# Nanobody variants against a bacterial rhodanese-like domain-containing protein

Target sequence: MLIVDTMPKKDSYDKEHIPGAVQFEFPIEEMKEMSAEQQAAFGKLLGADKARLIVVYCGFPKCGRSHNGAVWAKKLGYANVVRYVGGIKAWNEADYPVAKEQ

Starting nanobody: QVQLQESGGGLVQAGGSLRLSCTASGRTSDILIMGWFRQAPGKDREFVAAIFFPDDSTDNAGSVKGRFTISRDNAKNTVYLQMNSLKPEDTAVYYCAAFVLADDATDYYFKYWGQGTQVTVSS

Predicted structure:
């Protein structure tokens, strides 16, 4: 399993994220196109196992960032992509542990 | 460690319904996600549905959206898969899985599998 935080690095991920999550920022607005360079970077992050479970999340249920992350992970050929719709807000409200970057 | 026990599989006609159950036992306080995966003969195991324990939010594979619903009974550590409008292509062994938060710096999560329950949908 790989967990992807789709929020900005400095303003969000570095301050708190789900333990073990990696980061790749997606925009809030629908991302209809993704450059070849961005696709290569995202594919490198997701890794060679196209069958692994990929969990994407952002801040809260209406956040479009994780929708974009899920759509593009599927377009890159990852078969098992799941959105955590509740995001970091619901995680915190349930008092689950968080990690941060030093 | 966590043990998972599936039940509720069986033979059903196309258009019918089944409800699968999965009960988790052992160290269940650290479960992050429980979900269902399925494997048809000659195919890879594929994701079906998941429920996130922090807030009970769910997600389903596109192939089962609108037909399958995952839910949870917190008091019993039991997850259900309600399968409606079943099709012959839903025929598979259905496996319950749990992803459990770990304190190990090298592995943040442990994955546990049940033994599987057979679902057969006849035309």
């Amino acid at each position: 399993m790989l967990i992807v935080d789709t929020m900005p690095k400095k303003d969000s991920y570095d301050k708190e994220h789900i333990p073990g999550a990696v980061q790749f920022e997606f925009p809030i607005e629908e991302m209809k196109e993704m450059s070849a360079e961005q696709q290569a970077a995202f594919g490198k992050l997701l890794g060679a196992d196209k069958a692994r479970l990929i969990v994407v999340y952002c801040g809260f249920p209406k956040c479009g960032r994780s929708h974009n992350g899920a759509v593009w992970a599927k377009k890159l050929g990852y078969a098992n992509v799941v959105r955590y719709v509740g995001g970091i807000k619901a995680w915190n409200e349930a008092d689950y542990p968080v990690a941060k970057e030093q | 460690q966590v043990q998972l026990q599936e039940s509720g599989g069986g033979l059903v006609q196309a258009g019918g319904s089944l409800r699968l159950s999965c009960t988790a036992s052992g160290r269940t306080s650290d479960i992050l996600i429980m979900g269902w995966f399925r494997q048809a003969p000659g195919k890879d195991r594929e994701f079906v549905a998941a429920i996130f324990f922090p807030d009970d939010s769910t997600d389903n594979a596109g192939s089962v959206k609108g037909r399958f619903t995952i839910s949870r009974d917190n008091a019993k550590n039991t997850v259900y898969l309600q399968m409606n409008s079943l099709k012959p292509e839903d025929t598979a062994v259905y496996y319950c899985a749990a992803f459990v938060l770990a304190d190990d710096a090298t592995d943040y999560y442990f994955k546990y599998w049940g033994q599987g329950t057979q679902v057969t949908v006849s035309s």

The site on the target is largely nonpolar. It includes strand residues I3, V55 and V81 to R83, helix residues A90, W91 and A94, and loop residues such as M1, P19, G20, L53, N80, Y84, Y96 and P97. The nanobody meets it with all three CDRs and with framework residues F37 and F47.

All structures and binding effects described here are computed, not measured. Numbering is sequential along each chain, with no antibody scheme applied. Every swap is in the binder, and each variant is built on and compared with the incumbent, the best design up to that point.

## I33L

I33, in CDR1, only grazes target M1 and V55. Replacing it with leucine is predicted to be beneficial, and the variant becomes the incumbent.

L33 touches the same residues just as lightly, so the contacts do not explain the gain. Moving the side-chain branch one carbon away from the backbone may let the residue settle more comfortably beside this nonpolar patch.

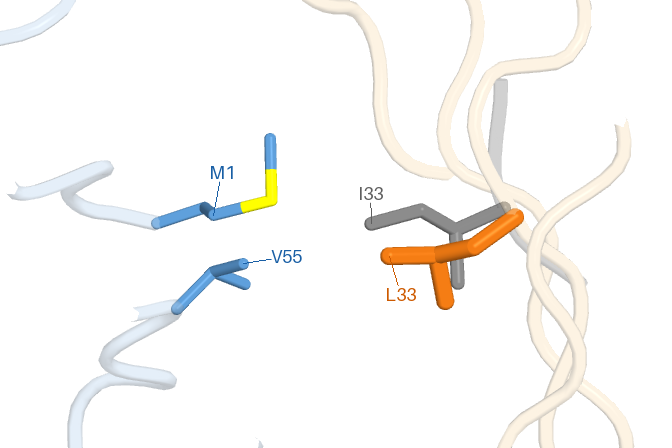
I33L with target M1 and V55, showing the old side chain in gray, the new one in orange and target residues in blue. Here and below, any dashes link polar atoms that lie close in one sampled model; the discussion ignores those that don't recur across predictions.

## A50P

A50, in CDR2, makes marginal contact with target V82. The proline variant comes out behind in the prediction and is dropped.

P50 does rest against V82, and binder F47 gains contact with target L53. Proline lacks an amide hydrogen and restricts the backbone, however, which may cost more at the base of CDR2 than the added packing returns.

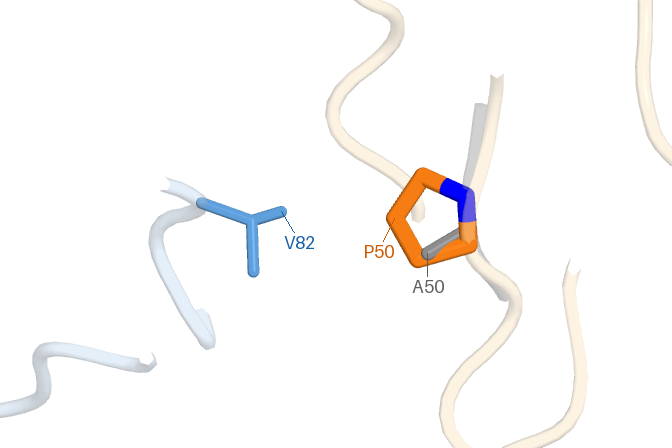
A50P with target V82.

## F99L+D107G

Both positions are in CDR3. F99 lies against target M1 and L53, while D107 has no lasting contact with the target. The pair is predicted to be strongly deleterious and is not kept.

The variant cannot be placed on the target with confidence. Leucine may cover M1 and L53 less well than a phenyl ring, and glycine may loosen the loop, but the two effects cannot be separated here.

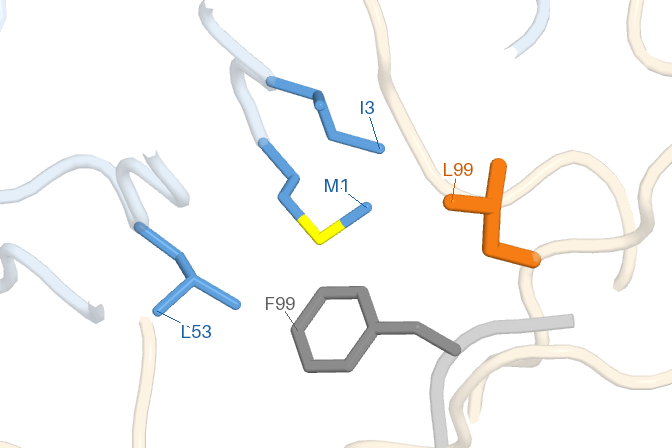
F99L with target M1, I3 and L53.

## K111L

K111, near the end of CDR3, has no steady partner on the target. With leucine here, the design underperforms in silico by a wide margin, and the incumbent stands.

L111 does not engage the target either, but binder Y108 loses its contacts with target P19 and G20. The effect is probably indirect: exchanging a charged side chain for a greasy one may alter how CDR3 sits.

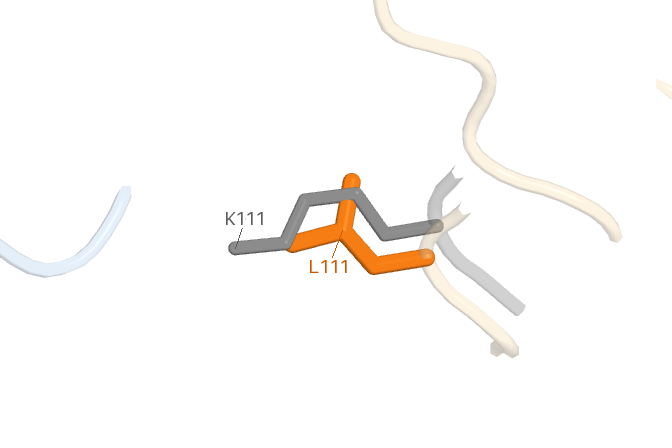
K111L, with no target residue close enough to be drawn.

## A105G

A105 is another CDR3 residue without persistent target contact. The swap to glycine is predicted to be deleterious and is set aside.

G105 also stays clear of the target, and binder Y108 again comes away from target P19 and G20. Glycine allows more backbone conformations than alanine, so the loop may hold its shape less firmly.

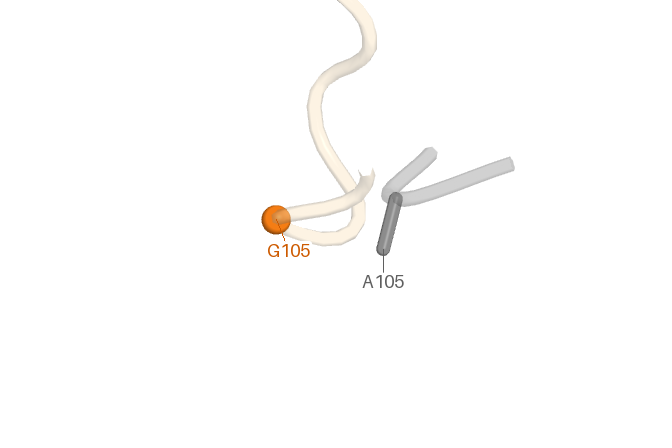
A105G, with no target residue close enough to be drawn.

## A105G+Y108R

This variant combines the same glycine swap with arginine at CDR3 position 108. In the incumbent, A105 is off the interface and Y108 leans on target P19 and G20. The combination comes out ahead in the prediction, and both swaps join I33L in the new incumbent.

Neither new residue holds a steady contact. Instead, binder L101 and D107 now meet target P19, suggesting that the loop has resettled. Because A105G alone falls behind, Y108R appears to make the difference in this pairing, although it is not tested by itself. Arginine may suit a solvent-facing position better than tyrosine, leaving P19 to its neighbors.

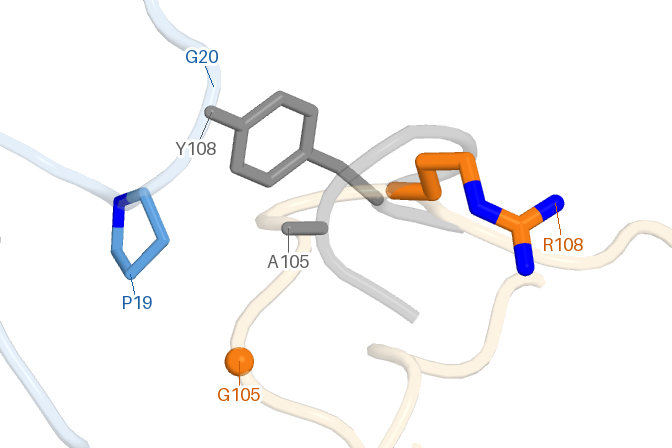
Y108R and A105G with target P19 and G20.

## P54W+D55N

In CDR2, P54 nestles against target Y84, W91 and Y96, and D55 touches target Y84 and A90. This variant falls far behind in the prediction and is discarded.

No reliable binding pose emerges. Tryptophan may be too bulky for a space lined by aromatic rings, and removing proline frees the backbone of the turn. D55N also removes a charge, so neither swap can be blamed individually.

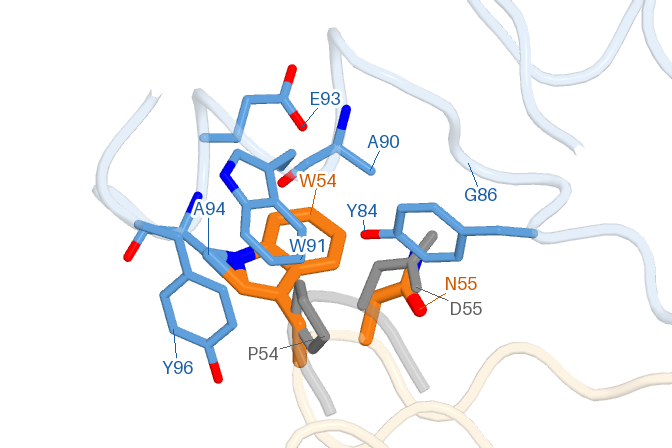
P54W and D55N with target Y84, G86, A90, W91, E93, A94 and Y96.

## Y109D

Y109, in CDR3, contacts target M1 and I3 and hydrogen-bonds to the backbone of target P19. Aspartate here is predicted to be highly deleterious, leaving the incumbent in place.

D109 touches M1 and hydrogen-bonds to its backbone, but reaches neither I3 nor P19. Binder L101 and D107 also lose P19, while L101 picks up target W91. A short, charged side chain probably cannot replace a ring that both covers nonpolar surface and carries a hydroxyl far enough to reach the target loop.

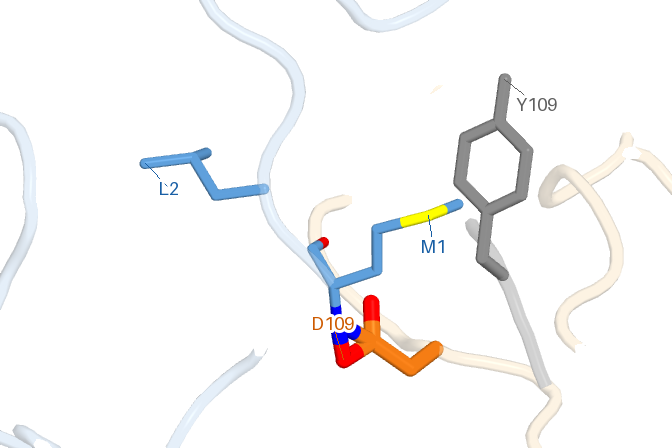
Y109D with target M1 and L2, the old binder laid onto the new pose.

## F52N

F52, in CDR2, spreads across target V55, V82, R83 and Y84. The asparagine variant badly underperforms in silico and is not carried forward.

Its position on the target is too uncertain for contacts to be assigned. A small polar amide likely leaves much of this surface uncovered and is costly to bury beside valines.

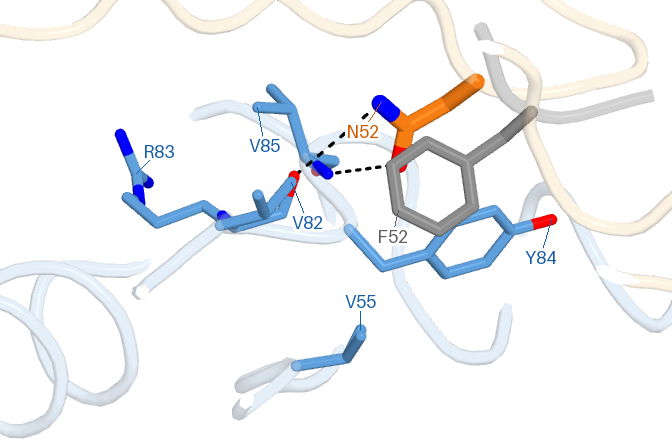
F52N with target V55, V82, R83, Y84 and V85.

## D107A

In the incumbent, D107 of CDR3 sits against target P19. The swap to alanine is predicted to be neutral, so D107 stays.

A107 preserves the P19 contact. This suggests that the contact depends on the part of the residue nearest the backbone and that the carboxylate adds little.

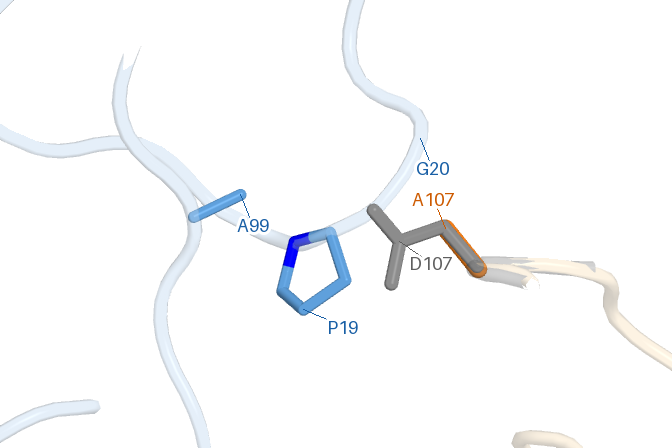
D107A with target P19, G20 and A99.

## F52L

Here leucine replaces the CDR2 ring that spans target V55 and V82 to Y84. The variant comes out far behind in the prediction, and F52 is retained.

L52 keeps contact with Y84 but loses V55, V82 and R83. Together with F52N, this suggests that hydrophobicity alone is insufficient and that the position needs the breadth of an aromatic ring.

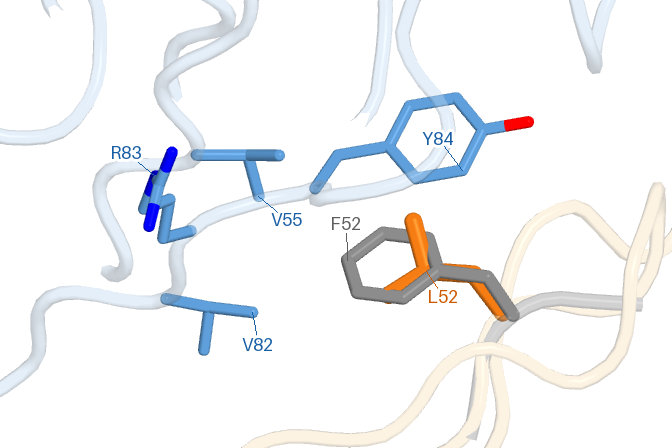
F52L with target V55, V82, R83 and Y84.

## L32V

L32, in CDR1, touches target M1 and W91 in the incumbent. Valine outperforms it in silico, and this variant takes over as the incumbent.

V32 keeps W91 and exchanges M1 for target Y96. Elsewhere, binder Y109 gains packing against target P19, while binder D59 loses its contact with target V82. The shorter side chain may fit better beside the two aromatic rings and let the nanobody shift toward P19.

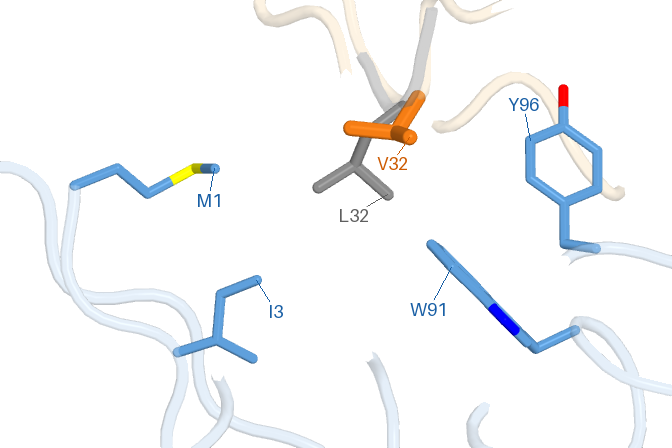
L32V with target M1, I3, W91 and Y96.

## F52L+Y109T

F52 in CDR2 covers target V55 and V82 to Y84. Y109 in CDR3 lies against target M1, I3 and P19 and hydrogen-bonds to the P19 backbone. Replacing both is predicted to be severely deleterious, and the incumbent is unchanged.

The prediction settles on no trustworthy pose. F52L already fares very poorly alone on an earlier background, so the share due to Y109T is unknown, though threonine is probably too short to do the work of tyrosine.

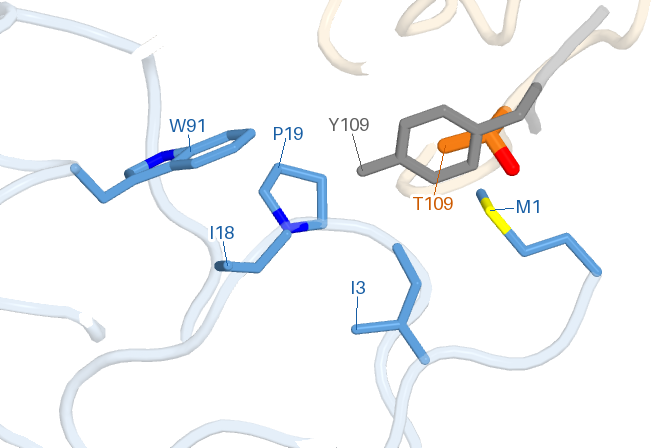
Y109T with target M1, I3, I18, P19 and W91.

## F53D

Binder F53, in CDR2, just brushes target Y96. The aspartate variant comes out level in the prediction and is not adopted.

D53 remains in faint contact with Y96. Binder D59 regains target V82, while binder I31 loses its backbone hydrogen bond to Y96. Tolerance of so large a chemical change suggests that this side chain is mostly exposed.

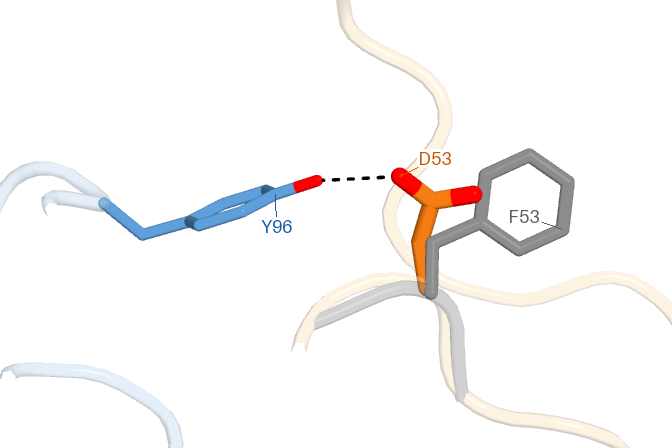
F53D with target Y96.

## T58W+F99M

T58, in CDR2, has no stable target contact, whereas F99 in CDR3 rests against target M1 and L53. The double swap heavily underperforms in silico and is dropped.

W58 finds no steady partner. M99 keeps M1 but loses L53, and binder D59 regains target V82. Both variants that replace F99 do very poorly, which is consistent with a need for its ring, but each carries a second swap that could be responsible.

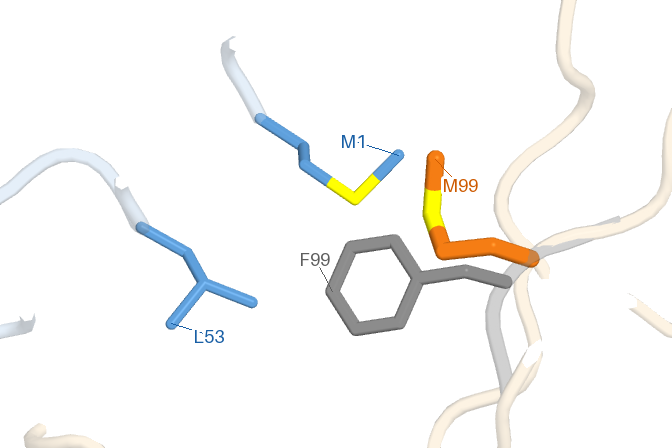
F99M with target M1 and L53.

## F53Y

This swap adds a hydroxyl to binder F53, which skims target Y96 from CDR2. It is predicted to be neutral, and the incumbent keeps phenylalanine.

Y53 makes the same slight contact. As with F53D, the position seems too peripheral for its chemistry to matter much.

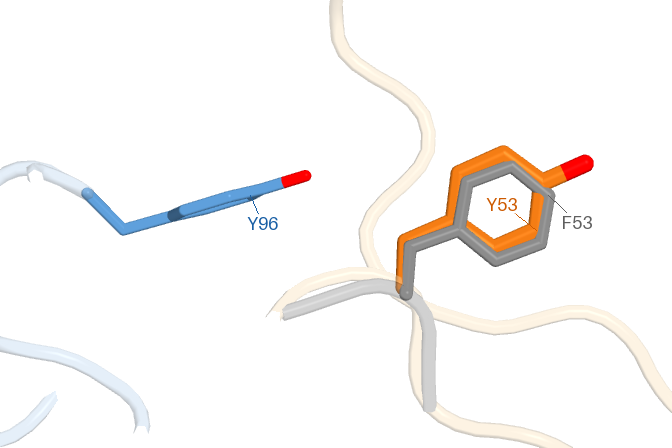
F53Y with target Y96.

## The final design

The best design overall carries L32V+I33L+A105G+Y108R. It comes out far ahead of the starting nanobody in the prediction, and its interface is modelled with confidence.

Final nanobody: QVQLQESGGGLVQAGGSLRLSCTASGRTSDIVLMGWFRQAPGKDREFVAAIFFPDDSTDNAGSVKGRFTISRDNAKNTVYLQMNSLKPEDTAVYYCAAFVLADDGTDRYFKYWGQGTQVTVSS

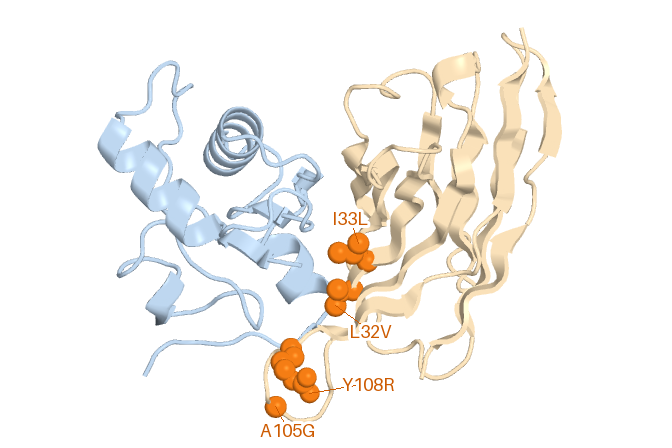
The whole final complex, with the target in pale blue, the binder in pale orange and the side chains that differ from the start as orange spheres.

## What this target wants from a binder

The predictions favor aromatic side chains over the target's nonpolar patches. The clearest cases are binder F52, across target V55 and V82 to Y84, and binder Y109, which covers target M1, I3 and P19 and hydrogen-bonds to the P19 backbone. Binder F99, against target M1 and L53, also looks worth keeping, on less direct evidence.

Beside target W91 and Y96, compact nonpolar residues are favored, with valine at binder position 32 and probably proline at 54. Leucine is preferred to isoleucine at 33, next to target M1. In CDR3, G105 is favored together with R108, an arrangement in which binder L101 and D107 meet target P19. Binder I31, F47 and D59 form hydrogen bonds with target Y96, N80 and R83 respectively, and binder F37 touches target L53, but none of these positions is varied.

The predictions argue against smaller side chains at binder positions 52 and 109, proline at 50, leucine at 111, P54W+D55N, and A105G on its own. Position 53 tolerates aspartate or tyrosine, and 107 tolerates alanine. An added contact does not guarantee a predicted gain, and CDR3 residues that stay off the target can still matter, probably by shaping the loop.